# Residue Replacements in a Nanobody Against Recombinase RecA from Paracoccus

The target was recombinase RecA from Paracoccus, in a sequence that may cover only one domain.

Target sequence: MKIFVNSGSTATITATRDIVSGELVAEGALVGFAQADAAEGDLVAIVTEGVFQVDVLTATDVELGDVIYLDAGSLTTDATDTVRAGVAYSAGTSDGVTATVNVKINT

Starting nanobody, with both chains numbered sequentially as shown: QVQLVESGGGLVQPRGSLRLSCAASGFSSNDYSISWYRQAPGKEREMVSTINLGSGRSNYSDSVKGRFTISRDNAKNTVYLHMNSLKPEDTAVYYCNAKLGLINPWGQGTQVTVSS

Computed backbone of the complex, before any changes:
């Protein structure tokens, strides 16, 4: 099929700053976890699909299906001045600031 | 390799003040959050305060609001916890923790003891 490119599970981006493996970065509306360390200007693969167990900054409990946002490298339930990162794929109990949540990215 | 090192703990009298420091190294940007946690003997670790170094957004647990202030110095990759009006119940080991995607390192902890 000539229009098929790949599964879309990873993307290759040009790092706009130094990146550490495992960081969550945004390329416009696309978010992904860096697969390797990269210097500014280098190509780096990011994982753009999946469900990941991560800490989410939130004062309130998280419910399955809640929208999760990226605020300057940290996940949050606050939509203000953030990029949409995905949705909660599990519930999570907040300790008043943080909940551990399974997050499905780019959805 | 990202690392966090706490300092500034010590013995202080009730209603005294301390400033804790969380020095970060190995981070490539300011796009991460630093949180302070504390754990008293026989108790669960509890959140104290958090700050996003990139956005400046911060929050506090109810137990410390109005007494503690979290701040950042991005030029030094350091976060401070300014603790005022200290009480005996603030006695704990204080840890800093970073939230950076899949990378969630902890510091070694610094002891704060509030005792008359």
């Amino acid at each position: 099929m000539k229009i098929f490119v790949n599964s879309g599970s990873t993307a290759t981006i040009t790092a706009t700053r130094d990146i550490v493996s495992g960081e969550l970065v945004a390329e416009g509306a696309l978010v992904g976890f860096a697969q390797a360390d990269a210097a500014e200007g280098d190509l780096v693969a990011i994982v753009t699909e999946g469900v990941f167990q991560v800490d989410v900054l939130t004062a309130t409990d998280v419910e399955l299906g809640d929208v999760i946002y990226l605020d300057a490298g940290s996940l949050t339930t606050d939509a203000t001045d953030t990029v949409r990162a995905g949705v909660a794929y599990s519930a999570g109990t907040s300790d008043g600031v943080t909940a551990t949540v399974n997050v499905k990215i780019n959805t | 390799q990202v690392q966090l090192v706490e300092s500034g703990g010590g013995l202080v009298q009730p209603r005294g003040s301390l400033r804790l420091s969380c020095a970060a190294s190995g981070f490539s940007s300011n796009d991460y959050s630093i949180s302070w946690y504390r754990q008293a003997p026989g108790k669960e670790r509890e959140m104290v305060s958090t700050i996003n170094l990139g956005s400046g957004r911060s929050n506090y647990s109810d137990s410390v609001k109005g007494r503690f202030t979290i701040s950042r110095d991005n030029a030094k990759n350091t976060v401070y916890l300014h603790m005022n009006s200290l009480k005996p119940e603030d006695t704990a080991v204080y840890y800093c923790n970073a939230k950076l995607g899949l990378i969630n390192p902890w510091g070694q902890g610094t002891q704060v003891t509030v005792s008359s």

All structures and binding effects reported here were predicted by computation; none was measured.

## 1. Serine 33 to alanine, arginine 57 to phenylalanine

The starting design was the first baseline. In its first binding loop (CDR1), Ser33 hydrogen-bonded to the target's Ser74 through both backbone and side chain. In the second loop (CDR2), Arg57 formed a salt bridge with target Asp71, and its side chain hydrogen-bonded to the backbone of Thr80.

In terms of binding, the double replacement was predicted to be a large step backward from the baseline, which was kept. The model reached no reliable placement, so the new contacts are unknown. Phenylalanine cannot supply the positive charge that paired with Asp71, which may have contributed, but the two effects were not separated.

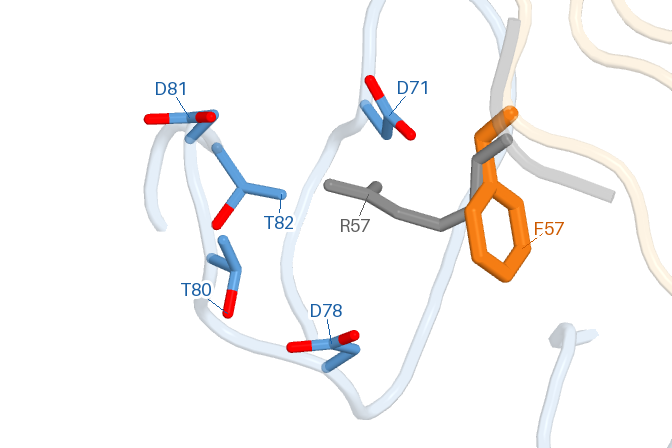
Arginine 57 to phenylalanine, with target residues Asp71, Asp78, Thr80, Asp81 and Thr82; the old side chain is gray, the new one orange and the target blue. The close-ups each come from a single predicted structure, whose polar contacts are dashed; some don't hold up in repeat predictions, and the text doesn't count them.

## 2. Serine 55 to arginine, isoleucine 103 to valine

Ser55, in CDR2, hydrogen-bonded to the side chain of target Asp71. Ile103, in the third loop (CDR3), lay against target Gly22.

Together, these replacements in the binder were expected to lower affinity for the target greatly, and the baseline stood. Again the predicted pose was too uncertain to read contacts from. Arginine's charge should suit Asp71, so charge does not explain the drop; its much larger size might.

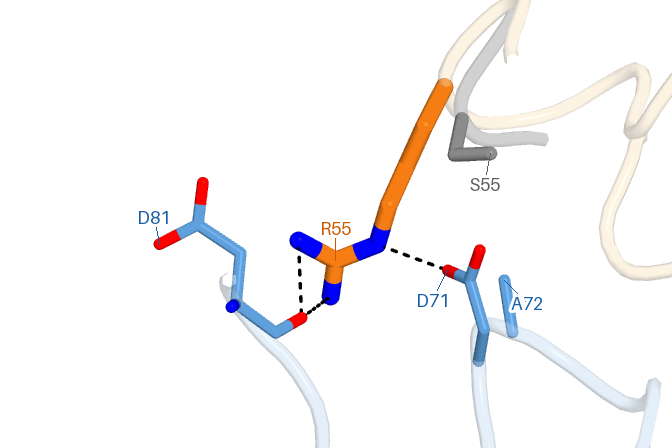
Serine 55 to arginine, with target residues Asp71, Ala72 and Asp81.

## 3. Arginine 57 to lysine, isoleucine 103 to glycine

In the baseline, Arg57 made its salt bridge with target Asp71 and its hydrogen bond to the backbone of Thr80, while Ile103 rested on target Gly22.

It seems that this variant would bind the target about as strongly as the baseline, by prediction; it was not carried forward. Lys57 paired with both Asp71 and Asp78, lay against Asp71 and kept the bond to the Thr80 backbone. Gly103 had no lasting target contact, and the binder's Ser28 lost a hydrogen bond to target Glu23. Lysine probably served here because it preserves the positive charge.

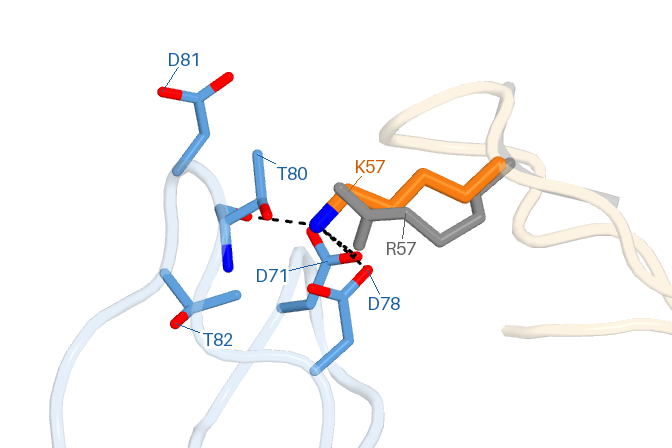
Arginine 57 to lysine, with target residues Asp71, Asp78, Thr80, Asp81 and Thr82.

## 4. Tyrosine 32 to glutamate, serine 33 to aspartate

Both positions are in CDR1. Tyr32 shared a backbone-to-backbone hydrogen bond with target Ala72, and Ser33 bonded to target Ser74 through backbone and side chain.

In terms of binding, this pair was predicted to be far inferior to the baseline, which remained in place. No trustworthy pose emerged. The replacements added two negative charges facing a target surface that includes Asp71 and Glu23, so repulsion is a plausible cause.

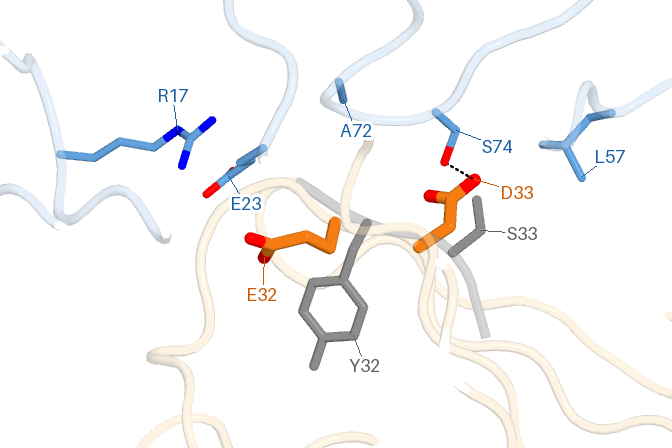
Serine 33 to aspartate and tyrosine 32 to glutamate, with target residues Arg17, Glu23, Leu57, Ala72 and Ser74.

## 5. Asparagine 52 to aspartate

Asn52, in CDR2, used its side chain to hydrogen-bond to both the backbone and the side chain of target Asp71.

This replacement in the binder was expected to lower affinity for the target by a wide margin, and the baseline was retained. The new contacts could not be resolved with confidence. Aspartate put a negative charge where asparagine had bonded to Asp71, in a binder whose nearby Asp31 was also negative; the accumulated charge may have been unfavorable.

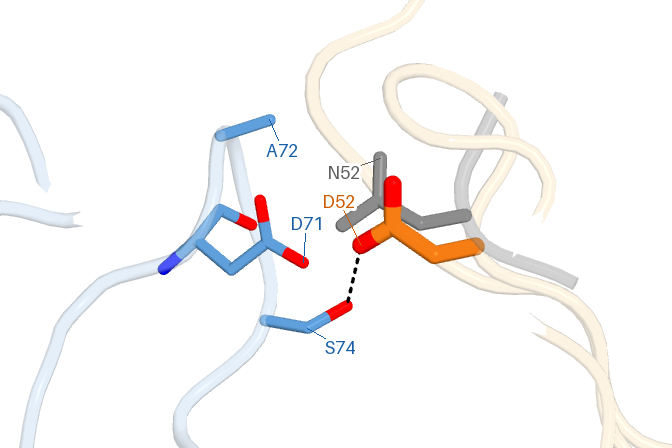
Asparagine 52 to aspartate, with target residues Asp71, Ala72 and Ser74.

## 6. Serine 55 to leucine

Ser55 still held its side-chain hydrogen bond to target Asp71 in the baseline.

It seems that the leucine variant would bind the target much less strongly than the baseline, according to the prediction, and it was set aside. The model gave no dependable position for the new side chain. Leucine is larger than serine and cannot form a side-chain hydrogen bond, so it was likely a poor neighbor for Asp71.

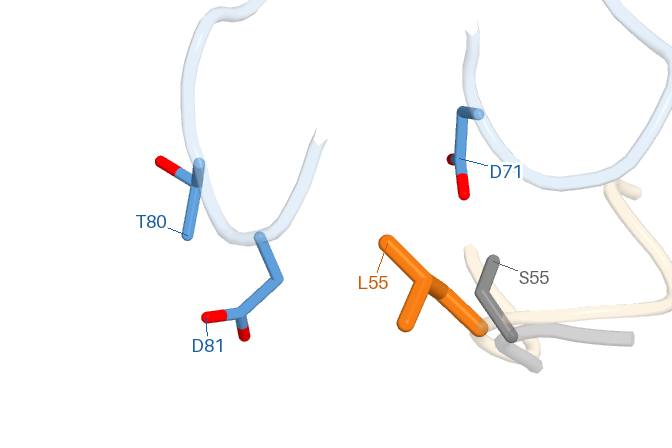
Serine 55 to leucine, with target residues Asp71, Thr80 and Asp81.

## 7. Aspartate 31 to tyrosine, asparagine 52 to aspartate

Asp31, in CDR1, formed a salt bridge with target Arg17 and touched Ala72. Asn52 made its two hydrogen bonds to Asp71.

In terms of binding, the combination was predicted to be an improvement over the baseline, and it became the new one. Tyr31 lay against Arg17 and Ala72. Asp52 sat near the like-charged Asp71, but its side chain hydrogen-bonded to the backbones of Ala72, Gly73 and Ser74 and to the side chain of Ser74. Ser28 lost its contacts with Asp18 and Glu23. Aspartate 52 had fared badly alone, so its context evidently mattered; removing the negative charge of Asp31 may have helped.

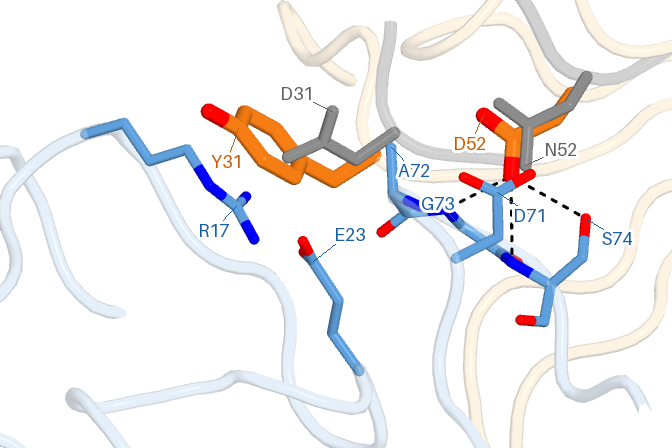
Asparagine 52 to aspartate and aspartate 31 to tyrosine, with target residues Arg17, Glu23, Asp71, Ala72, Gly73 and Ser74.

## 8. Tyrosine 32 to leucine

In the new baseline, Tyr32 made only slight contact with target Gly73.

This replacement in the binder was expected to raise affinity for the target greatly, and it was carried forward. Leu32 touched Gly73 just as lightly. Elsewhere, Ser33 gained a backbone-to-backbone hydrogen bond with Gly73 and Ser29 packed against Arg17, while Met47 lost contact with Thr98 and Thr50 with Leu57. These modest exchanges do not account for so large a gain.

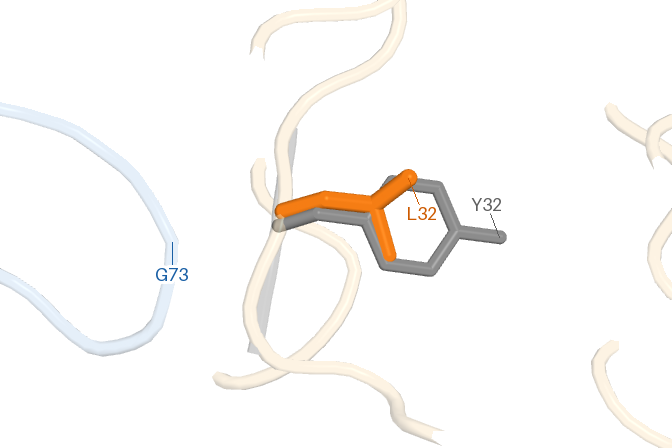
Tyrosine 32 to leucine, with target residue Gly73.

## 9. Serine 33 to threonine, leucine 100 to glutamine

Ser33 held its backbone-to-backbone bond with target Gly73. Leu100, in CDR3, packed against target Glu23.

It seems that the double variant would bind the target more strongly than the baseline, by prediction, and it took over that role. Thr33 packed against Ser74 in place of the Gly73 bond, and Gln100 reached Val20 as well as Glu23. Thr50 regained Leu57, whereas Ser29 lost Arg17. A polar glutamine may suit charged Glu23 better than leucine, though the two replacements were not tested apart.

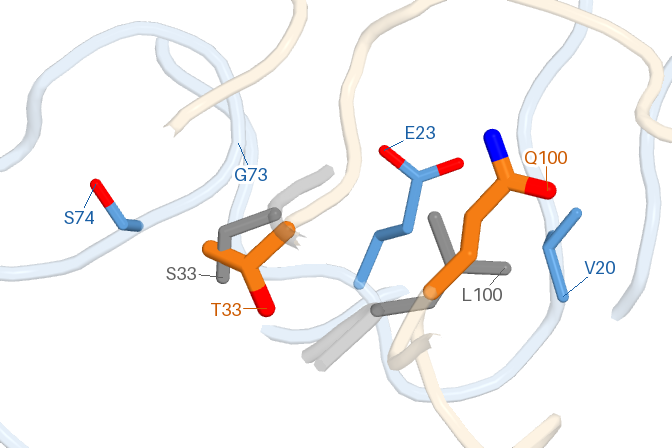
Leucine 100 to glutamine and serine 33 to threonine, with target residues Val20, Glu23, Gly73 and Ser74.

## 10. Tyrosine 31 to phenylalanine

Tyr31 packed against target Arg17 and Ala72.

In terms of binding, phenylalanine was predicted to be a large step backward from the baseline, which did not change. Phe31 kept Arg17 but lost Ala72, and contacts from Ser28 to Asp18, Asp52 to Ser74 and Arg57 to Thr76 also disappeared. The two side chains differ only by a hydroxyl, so its polarity probably mattered, although no hydrogen bond from it had been seen.

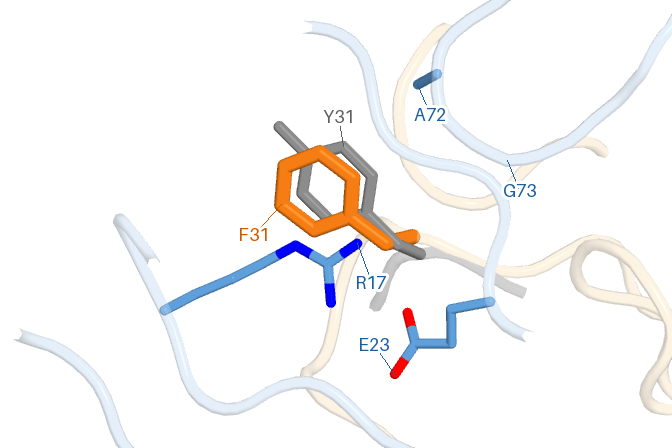
Tyrosine 31 to phenylalanine, with target residues Arg17, Glu23, Ala72 and Gly73.

## 11. Leucine 32 to tyrosine, glutamine 100 to leucine

Leu32 brushed target Gly73, and Gln100 packed against Val20 and Glu23.

These replacements in the binder were expected to lower affinity for the target, and the baseline was kept. Both new residues touched the same target residues as before. Farther away, Asn59 lost its hydrogen bond to the Val97 backbone, and Arg57 lost Thr76. Leucine's lack of polarity beside Glu23 may have counted against it, but the shares of the two changes are unknown.

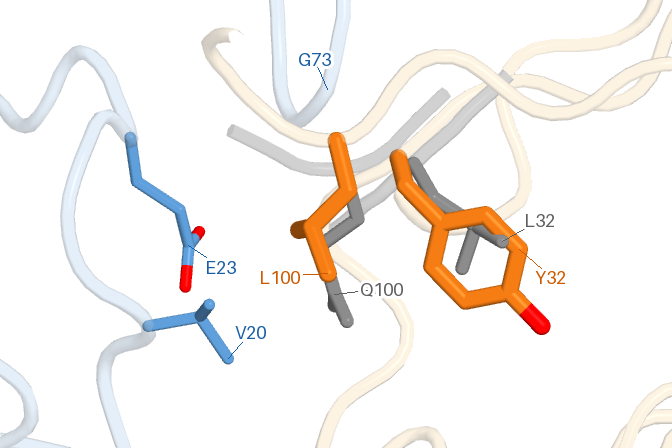
Glutamine 100 to leucine and leucine 32 to tyrosine, with target residues Val20, Glu23 and Gly73.

## 12. Leucine 32 to alanine, serine 55 to asparagine

Leu32 had its light contact with target Gly73, and Ser55 its hydrogen bond to Asp71.

It seems that this variant would bind the target far less strongly than the baseline, as predicted, and it was not adopted. Asn55 kept the bond to Asp71, but Ala32 had no steady contact and the whole pose shifted. Asp52 lost its hydrogen bond to the Ala72 backbone. Alanine's smaller nonpolar side chain may have been inadequate, though asparagine's greater size could also have contributed.

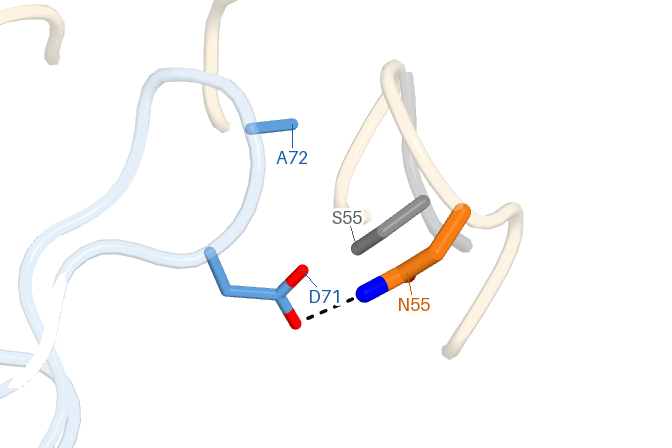
Serine 55 to asparagine, with target residues Asp71 and Ala72.

## 13. Leucine 32 to tyrosine, aspartate 52 to asparagine

Leu32 grazed target Gly73. Asp52 hydrogen-bonded to the backbones of Ala72, Gly73 and Ser74 and to the Ser74 side chain, despite lying near Asp71.

In terms of binding, the pair was predicted to be much worse than the baseline, which continued unchanged. Asn52 kept only a hydrogen bond to the Asp71 backbone, and Tyr32 made slight contact with Ala72 and Ser74. Thr33 also lost Ser74. The loss of Asp52's bonding network is a likely contributor.

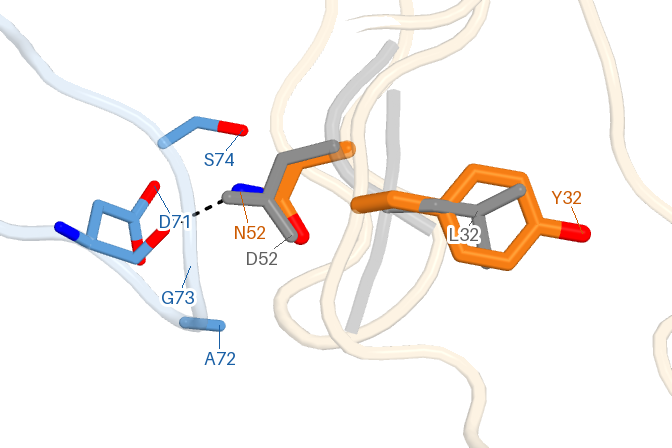
Aspartate 52 to asparagine and leucine 32 to tyrosine, with target residues Asp71, Ala72, Gly73 and Ser74.

## 14. Tyrosine 31 to glycine

Tyr31 rested against target Arg17 and Ala72 in the baseline.

This replacement in the binder was expected to lower affinity for the target severely, and it was dropped. Gly31 made only faint contact with Ala72, Gly73 and Ser74, and the pose moved. Ser28 gained a hydrogen bond to Glu23, but Thr33 lost Ser74 and Thr50 lost Leu57. Glycine has no side chain to replace the aromatic surface, which probably explains much of the loss.

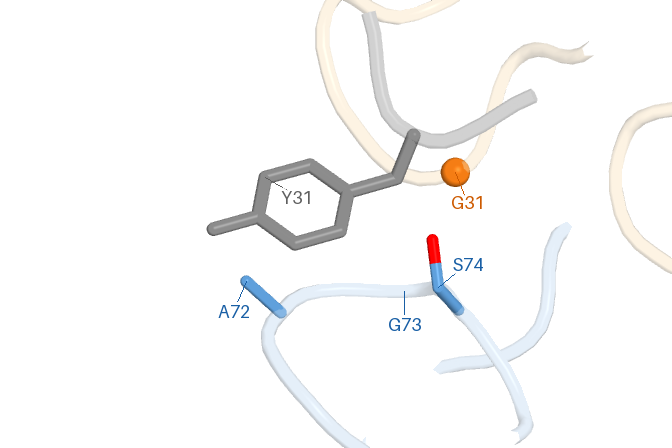
Tyrosine 31 to glycine, with the old binder laid onto the new pose and target residues Ala72, Gly73 and Ser74.

## 15. Aspartate 52 to asparagine

This trial changed position 52 alone. Asp52 had its hydrogen bonds to the Ala72, Gly73 and Ser74 backbones and to the Ser74 side chain.

It seems that the asparagine variant would bind the target less strongly than the baseline, by prediction, so the baseline held. Asn52 bonded to the backbones of Asp71 and Ala72 and to the Ser74 side chain, but no longer to the Gly73 or Ser74 backbones. Removing the like charge near Asp71 evidently did not compensate, perhaps because aspartate was the better hydrogen-bonding partner here.

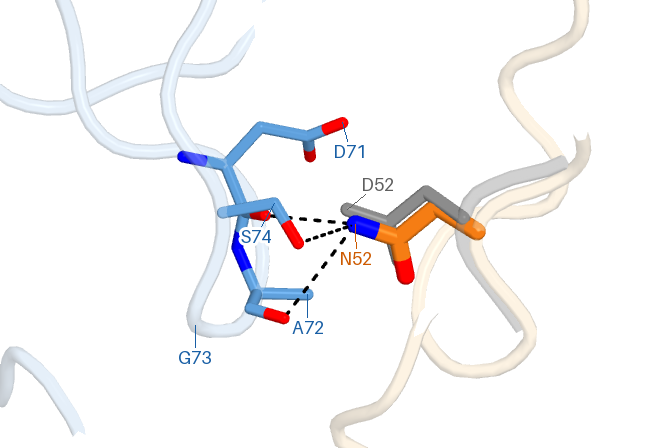
Aspartate 52 to asparagine, with target residues Asp71, Ala72, Gly73 and Ser74.

## 16. Glycine 54 to histidine, leucine 102 to asparagine

Gly54, in CDR2, lightly touched target Ala72. Leu102, in CDR3, shared a backbone-to-backbone hydrogen bond with Ser21 and packed against Ser21 and Gly22.

In terms of binding, the pair was predicted to be neither a gain nor a loss relative to the baseline, which was retained. His54 packed against Ala72. Asn102 kept the backbone bond and added side-chain hydrogen bonds to Ser21, but lost Gly22. Asp52 lost its contacts with Ala72, which may have offset the new polar ones.

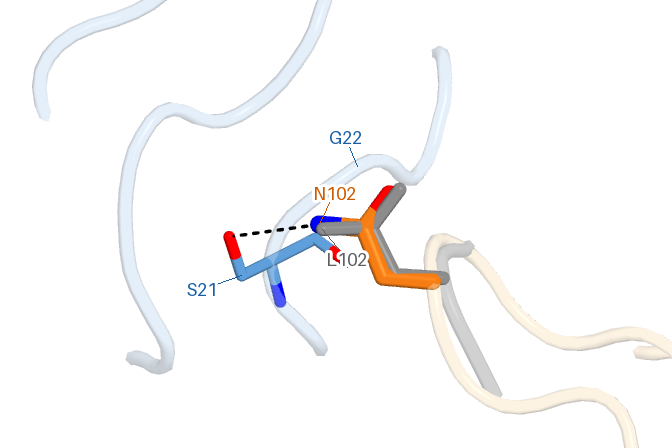
Leucine 102 to asparagine, with target residues Ser21 and Gly22.

## Final design

The best design overall was the baseline set in Trial 9, carrying Tyr31, Leu32, Thr33, Asp52 and Gln100. It was predicted to bind far more strongly than the starting nanobody.

Final sequence: QVQLVESGGGLVQPRGSLRLSCAASGFSSNYLTISWYRQAPGKEREMVSTIDLGSGRSNYSDSVKGRFTISRDNAKNTVYLHMNSLKPEDTAVYYCNAKQGLINPWGQGTQVTVSS

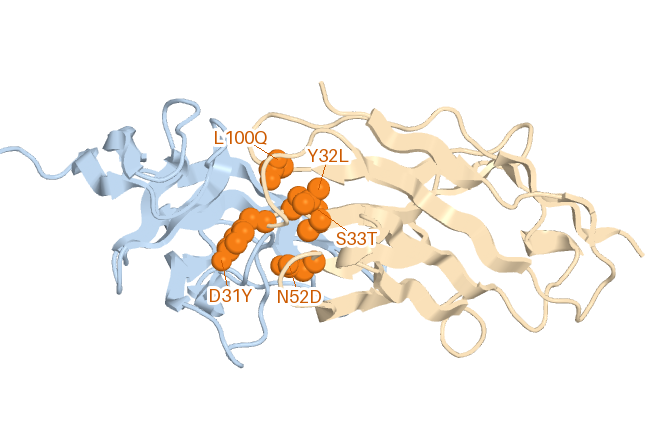
The whole final complex, with the target pale blue, the binder pale orange and the side chains that differ from the start shown as orange spheres.

## What this target wants from a binder

The predictions favor a binder that meets the target's 71–74 stretch with CDR1 and CDR2. Position 31 needs tyrosine, packed against Arg17 and Ala72: phenylalanine and glycine each did much worse alone. Position 52 favors aspartate bonded across Ala72, Gly73 and Ser74, but only in a suitable context, since it failed in the starting design.

Position 32 favors leucine over tyrosine, for reasons the contacts leave unclear. Position 55 favors small, polar serine near Asp71; leucine failed alone, while arginine and asparagine failed only in pairs. Position 57 appears to need a positive charge facing Asp71 and Asp78, with lysine a tolerable substitute for arginine.

More tentatively, threonine at 33 and glutamine at 100 are favored as a pair. Positions 54 and 102 seem tolerant, at least when changed together. The main things to avoid are bulk at 55, loss of the tyrosine at 31, and added negative charge at 32 and 33, though that last warning rests on a single paired trial.